Side-chain edits in a nanobody against a VapC45 PIN-like domain

A phenylalanine sat in one helix of the target, a bacterial VapC45 PIN-like domain-containing protein, with a leucine on one side of it and a glycine on the other. Nanobody variants were ranked against this protein, each compared with the best design so far, called the parent. All structures and binding effects described here were inferred by computation, and none was measured.

Target sequence: MVNLLNPELRVRDLRKLVAPYLHEVKWDRGVDETSEWVLASHEDNAHKSNLISWLNSKNISGTFEVIITDKAWSNLRYLNWSQLLFGLASYFDQENILIISSDRTWVMEYSPQQIVRFGQW

Starting nanobody: EVQLVESGGGLVQPGGSLTLSCAASGFTFSDYGMAWYRQAPGKKRELVAGITTDGDTYYMDSVKGRFTISRDNAKNSVYLQMNSLRAEDTAVYYCAAMDFTTNYKEYWGQGTLVTVSS

In silico complex, binder last:
Amino acid sequence: MVNLLNPELRVRDLRKLVAPYLHEVKWDRGVDETSEWVLASHEDNAHKSNLISWLNSKNISGTFEVIITDKAWSNLRYLNWSQLLFGLASYFDQENILIISSDRTWVMEYSPQQIVRFGQW
Amino acid sequence: EVQLVESGGGLVQPGGSLTLSCAASGFTFSDYGMAWYRQAPGKKRELVAGITTDGDTYYMDSVKGRFTISRDNAKNSVYLQMNSLRAEDTAVYYCAAMDFTTNYKEYWGQGTLVTVSS
Repeated sequence: MVNLLNPELRVRDLRKLVAPYLHEVKWDRGVDETSEWVLASHEDNAHKSNLISWLNSKNISGTFEVIITDKAWSNLRYLNWSQLLFGLASYFDQENILIISSDRTWVMEYSPQQIVRFGQW
Repeated sequence: EVQLVESGGGLVQPGGSLTLSCAASGFTFSDYGMAWYRQAPGKKRELVAGITTDGDTYYMDSVKGRFTISRDNAKNSVYLQMNSLRAEDTAVYYCAAMDFTTNYKEYWGQGTLVTVSS
């Protein structure tokens, strides 16, 4: 079992456990089920409502810890799921973002085109 | 009619303290997560602190250890205790209520100004 919360792991170790395996992710269908991508615009309440409903369908506990990082792994933070949901507008901004489950079983990818996808290994 | 009414803002010296309050009405308060956001002139609104329906709390890194969010469901109120205030904490602070269920809803207050200046 992978544990990304292990305090002995450096950022480079975390990256080695995640980045080479991103091509193996099986992306869930999005809201409209014709695409893996879900609209993540903060300015549209319908998009925000659909996004939150879709994320809730993943049944992730609010206390579950995640790692958020840019694609260069230069700005990495730990959050729980509730913190992520409260801060979506701050995290889903102008950078490509990866959000990785602390047990490395799922990942989210946000693109600055204001789209996000959720996948599992 | 949904209302979120912030109070407690004002002018304070660096290193000082303020308590912000937000009184809620018009919805089932205990079903909503509550949060404080702030917006400084020329900047995007940012999440400062949040508290879930279960009482779990979140803080942005720059306020952790200085600010404390709390809620009182009996009074339909959420609070932000702000200690060790700095000039960079100057902003309009907004109370927000968010229901993260499949019927997502959010409500916003009008804001209360906090100015930290010597």

Residues were numbered sequentially along each chain, without an antibody numbering scheme.

The first step, T52Y in the nanobody's CDR2, gave a poorer predicted binder. A small, branched side chain became a large aromatic one. Neither the starting design nor the variant could be placed reliably on the target, so no contact explained the difference. The starting design remained the parent.

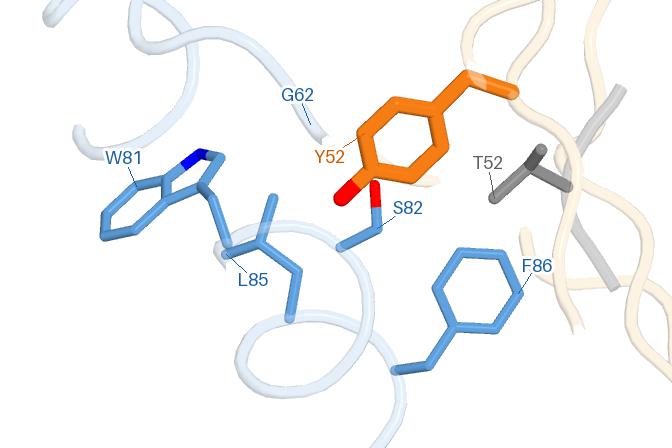
T52Y is shown near target S82, L85 and F86, with the old side chain in gray, the new one in orange and target residues in blue. Each close-up shows one of several predicted models, with close polar atoms joined by dashes; the description keeps to bonds found in a majority of the models.

E106Q, in CDR3, underperformed in silico. Glutamine kept the length of glutamate while removing its negative charge. With the binding geometry uncertain both before and after, the loss could not be traced to a partner on the target, and E106 was kept.

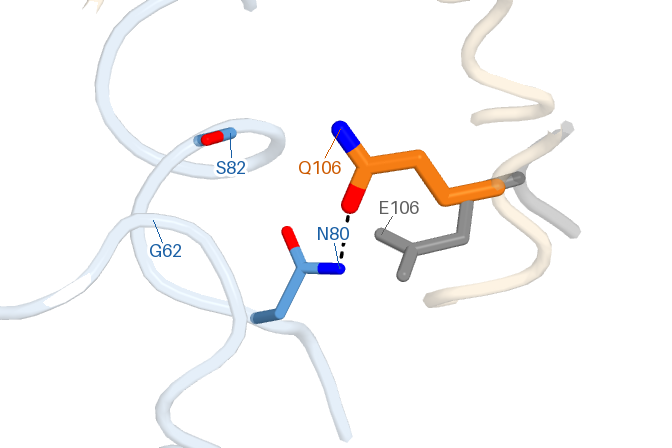
E106Q is shown near target G62, N80 and S82, with the old binder laid onto the new pose.

With T52A/D56E/Y104H, the modelled interaction got weaker. The edits removed a hydroxyl and lengthened an acidic side chain in CDR2, and put a smaller, more polar ring in CDR3. There was again no dependable model of the complex, and the three effects could not be separated. None of the edits was carried forward.

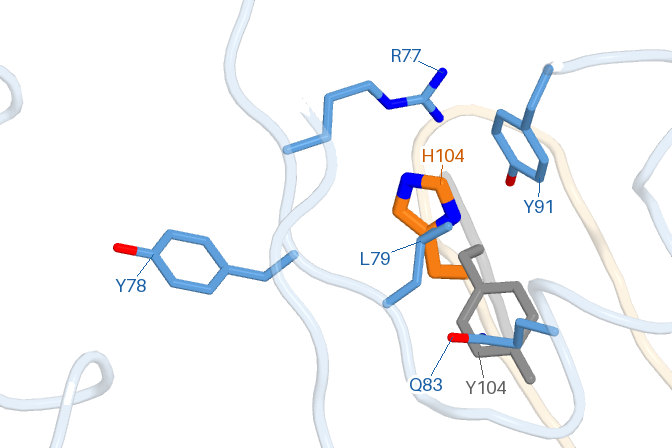
Y104H is shown near target Y78, Q83 and Y91, with the old binder laid onto the new pose.

G33R, in CDR1, was predicted to be harmful. Replacing glycine with arginine added bulk and positive charge and reduced the freedom of the backbone. Any of these might have mattered, but neither design had a settled position from which to judge. The glycine stayed.

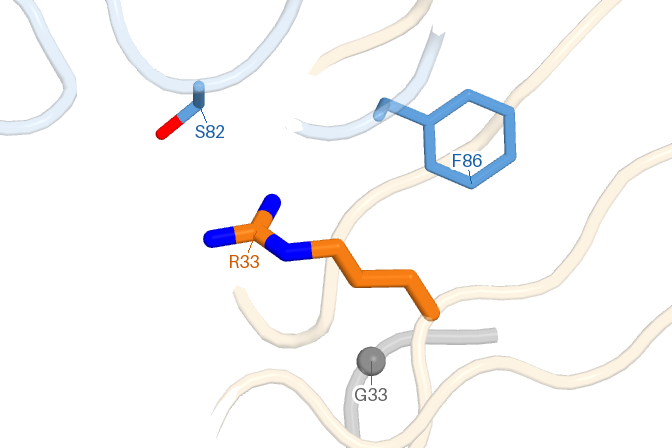
G33R is shown with target S82 and F86.

The next step made T102D in CDR3, and the modelled interface improved greatly. The nanobody now took up a well-defined position, in which D102 lay against target S53 and formed a hydrogen bond with target N56. These polar residues were about one helical turn apart, and a short carboxylate probably suited them because it could accept a hydrogen bond from the asparagine while fitting beside the serine. This variant became the parent.

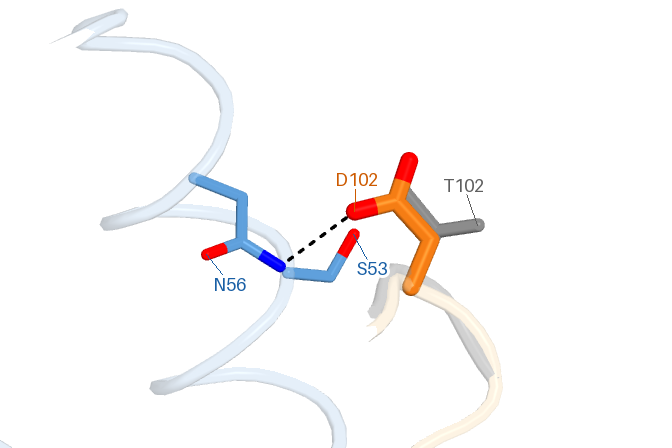
T102D is shown with target S53 and N56.

At the same position, D102P produced a far poorer predicted binder. The aspartate's contacts with target S53 and N56 gave way to a complex with no reliable arrangement. Proline had no side-chain group to accept a hydrogen bond, and its ring may also have forced CDR3 into a less suitable shape. D102 was retained.

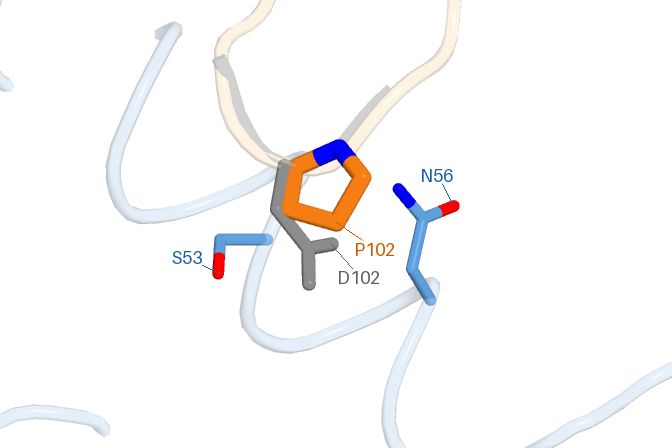
D102P is shown beside target S53 and N56, with the variant laid onto the earlier design's pose.

Y59H, in CDR2, was predicted to be harmless, ranking about level with the parent. The tyrosine had only grazed target Q83, and the histidine made no consistent contact at all. So marginal a contact apparently cost little to lose. With nothing gained, the parent kept Y59.

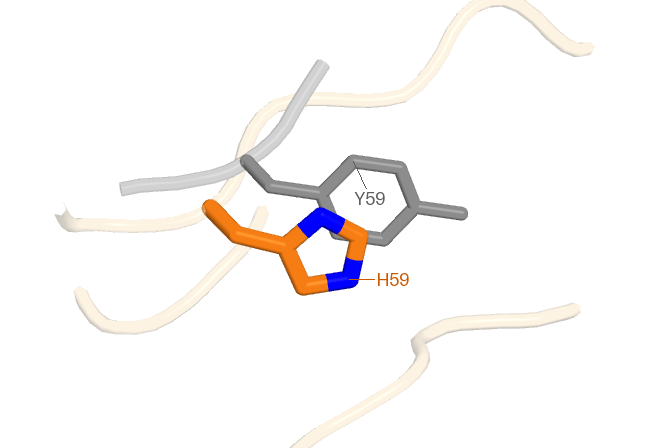
Y59H is shown with no target residue close enough to be drawn.

The combination D56P/Y104E/E106V made the modelled interaction much weaker. In the parent, D56 in CDR2 merely brushed target T63, whereas in CDR3, Y104 rested across target K48, S49 and I52, and E106 formed a salt bridge with that same lysine. The variant could not be positioned with confidence. Losing both the aromatic surface and the salt bridge was a plausible cause, although the proline could also have disturbed CDR2. The set was dropped.

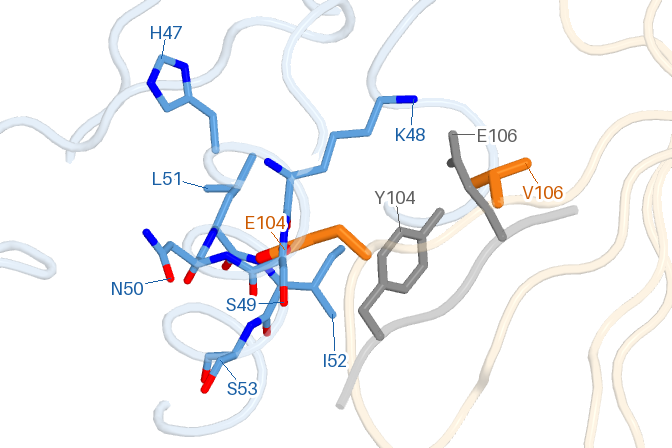
Y104E and E106V are shown near target K48, S49 and I52, with the variant laid onto the earlier design's pose.

D102Y underperformed by a wide margin in silico. Where aspartate had fitted against target S53 and bonded to N56, tyrosine left the nanobody without a clear placement. Its hydroxyl could form hydrogen bonds, but only at the far end of a bulky, uncharged ring, which suggested that reach or charge mattered in this part of CDR3. The parent was unchanged.

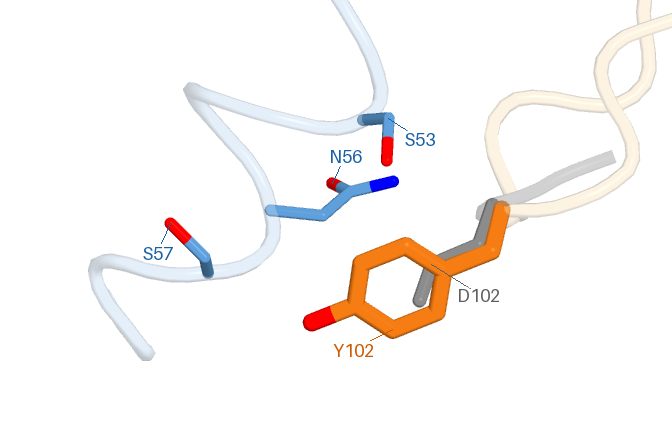
D102Y is shown with target S53, N56 and S57.

E106Q was then made in the parent carrying D102, and it was predicted to be very harmful. This time there was a contact to reason from, the salt bridge between E106 and target K48. With glutamine, the complex no longer had a well-defined geometry. Because the two side chains were almost the same size, the charge was the likely requirement, and glutamate stayed.

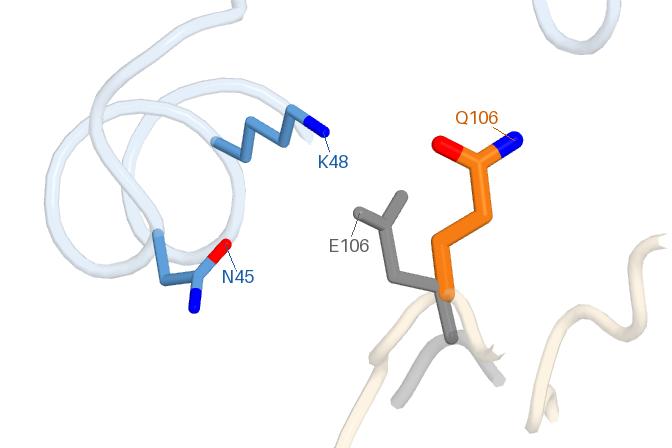
E106Q is shown near target N45 and K48, with the variant laid onto the earlier design's pose.

G50N/Y59L/F100L outperformed the parent in silico. In CDR2, G50 had made no lasting contact, whereas N50 hydrogen-bonded to target S82 and lay against target F86. Position 59 went from a glancing contact with target Q83 to a backbone hydrogen bond with it. In CDR3, L100 kept the phenylalanine's packing against target L85 and F86 and its backbone hydrogen bond to target N56, and it also reached target I52.

The changes spread beyond the edited positions. The backbone of binder R45 bonded to target S90, binder L47 met target Q83, and D102 gained a hydrogen bond to target S53, while binder Y58 lost contact with target F86. The asparagine may have filled an empty space, and the leucine may have fitted the hydrophobic patch more closely, but no single edit could take the credit. All three passed into the new parent.

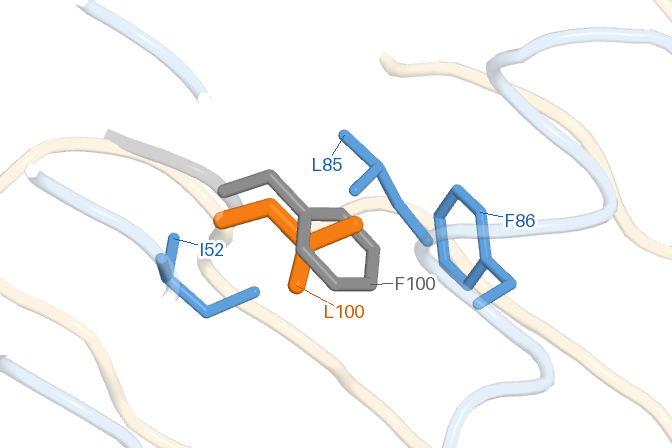
F100L is shown with target I52, L85 and F86.

With A35D in CDR1, the modelled interface deteriorated sharply. The alanine had been in light contact with target F86, and the variant had no trustworthy placement. A carboxylate beside that nonpolar ring would probably have had to shed water without finding a polar partner in return. Alanine was kept.

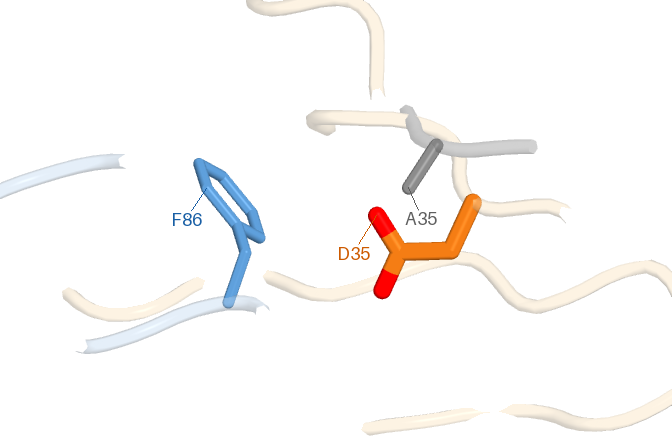
A35D is shown with target F86.

Y58F, in CDR2, gave a better predicted binder. The tyrosine had lain against target N80, S82 and Q83, and phenylalanine preserved those contacts while adding target T63. Only a hydroxyl had been removed. Although the surrounding target residues were polar, that group had shown no hydrogen bond to them, and its removal may have let the ring settle closer. F58 was carried forward in the new parent.

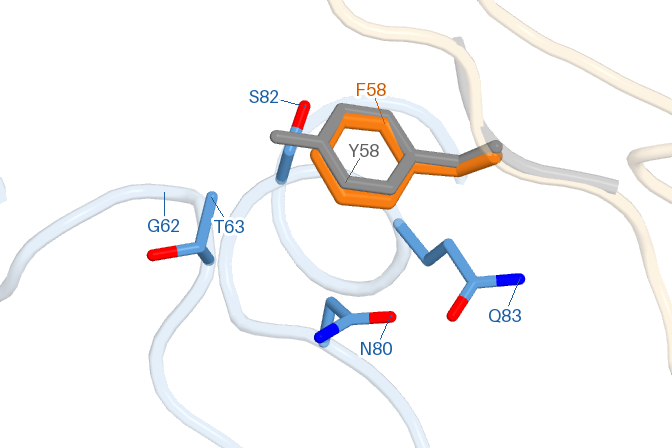
Y58F is shown with target T63, N80, S82 and Q83.

After D102H in CDR3, the modelled interaction got much weaker. The nanobody could still be placed, but histidine only skimmed target S49 and S53, and the hydrogen bond to target N56 was gone. In the framework, binder K44 lost its packing against target D93, as did binder L47 against target G87. A larger side chain without the negative charge seemed to shift the seating of the whole nanobody. Aspartate remained.

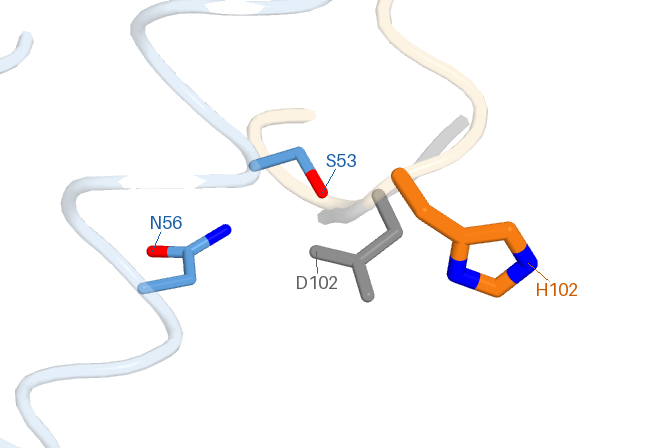
D102H is shown with target S53 and N56.

L59Y, which returned tyrosine to this CDR2 position, left predicted binding about the same. Both residues made the backbone hydrogen bond to target Q83, so that bond did not depend on leucine. The result suggested that the gain from G50N/Y59L/F100L had come mainly from one or both of the other edits. The parent kept L59.

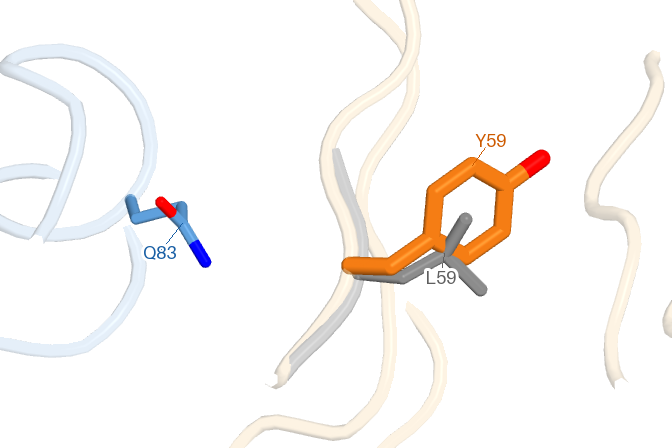
L59Y is shown with target Q83.

G33A/A35Y/Y104F was predicted to be strongly harmful. In the parent's CDR1, G33 lay at the edge of target F86 and A35 sat against it, while Y104 in CDR3 covered target K48, S49 and I52. No reliable complex emerged for the variant. Enlarging two small residues beside the target's phenylalanine could have crowded it, though a role for the lost hydroxyl at position 104 could not be excluded. The edits were discarded.

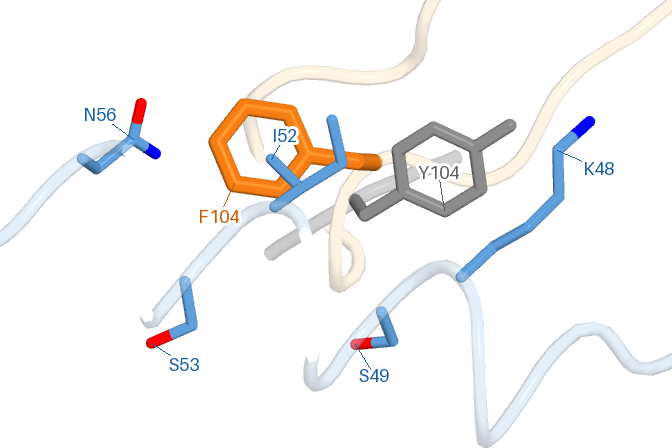
Y104F is shown near target K48, S49 and I52, with the variant laid onto the earlier design's pose.

Three CDR3 edits, T101A/Y104L/E106D, together yielded a much poorer predicted binder. T101 had made only light contact with target I52 and N56, whereas Y104 had lain along that helix and E106 had paired with target K48. The variant's position on the target was uncertain. Aspartate preserved the charge but may have been too short for the salt bridge, and leucine lacked the tyrosine's flat face. These explanations could not be told apart, and the parent stood.

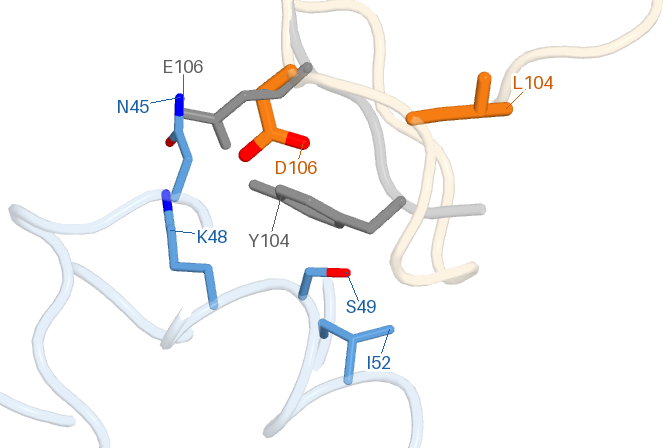
Y104L and E106D are shown near target N45, K48, S49 and I52, with the variant laid onto the earlier design's pose.

With L59V/M98L/Y104S, the modelled interface deteriorated severely. In the parent, L59 had bonded through its backbone to target Q83, M98 in CDR3 had pressed against target F86, and Y104 had covered target K48, S49 and I52. The variant had no well-defined binding position. Serine was probably too small to replace the ring, and branched leucine may have fitted less readily than flexible methionine. Position 59 had tolerated other residues, but no edit here was isolated, and none was kept.

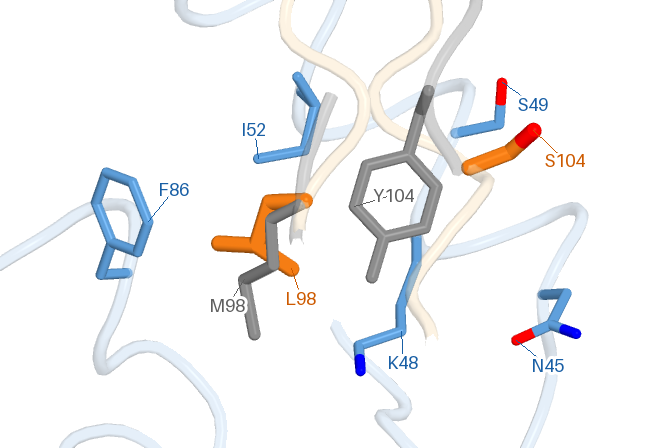
Y104S and M98L are shown near target K48, S49, I52 and F86, with the variant laid onto the earlier design's pose.

The best design overall was the parent established by Y58F, which differed from the start by G50N/Y58F/Y59L/F100L/T102D. It was a far better predicted binder than the starting nanobody, and its interface was modelled with confidence.

Final nanobody: EVQLVESGGGLVQPGGSLTLSCAASGFTFSDYGMAWYRQAPGKKRELVANITTDGDTFLMDSVKGRFTISRDNAKNSVYLQMNSLRAEDTAVYYCAAMDLTDNYKEYWGQGTLVTVSS

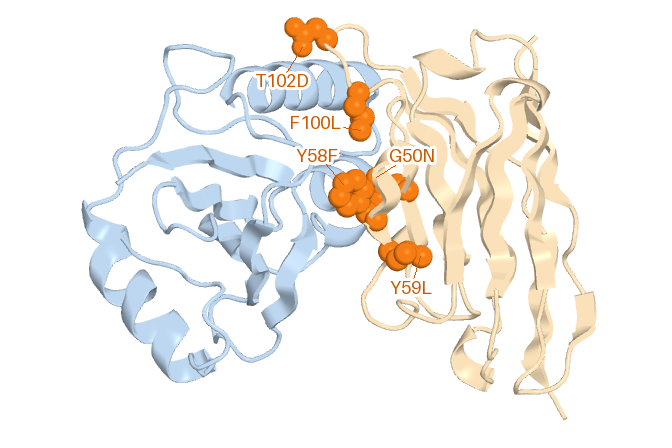
The whole final complex is shown with the target in pale blue, the binder in pale orange and the side chains that differ from the start as orange spheres.

The predictions favored a binder that surrounded target F86 with uncharged side chains. Binder A35, L47, N50, M98 and L100 all lay against it, and framework Y37 hydrogen-bonded to its backbone. L100 extended this packing to target I52 and L85, while N50 supplied a polar partner for target S82. Nearby, phenylalanine was preferred to tyrosine at binder position 58. The framework also contributed a salt bridge from K44 to target D93 and a backbone hydrogen bond from R45 to target S90. The side chain at binder position 59 mattered little among those compared directly.

Along the target helix running through K48 and N56, the predictions favored two acids in CDR3: aspartate at 102 for target S53 and N56, and glutamate at 106 for target K48. Tyrosine at 104 covered the surface between them. Every variant that replaced it ranked lower, although it was never edited alone. The clearest things to avoid were proline or a bulky ring at binder position 102, loss of the charge at 106, and an acid at 35 beside the target's phenylalanine. Less certainly, the predictions also favored keeping positions 33 and 35 small.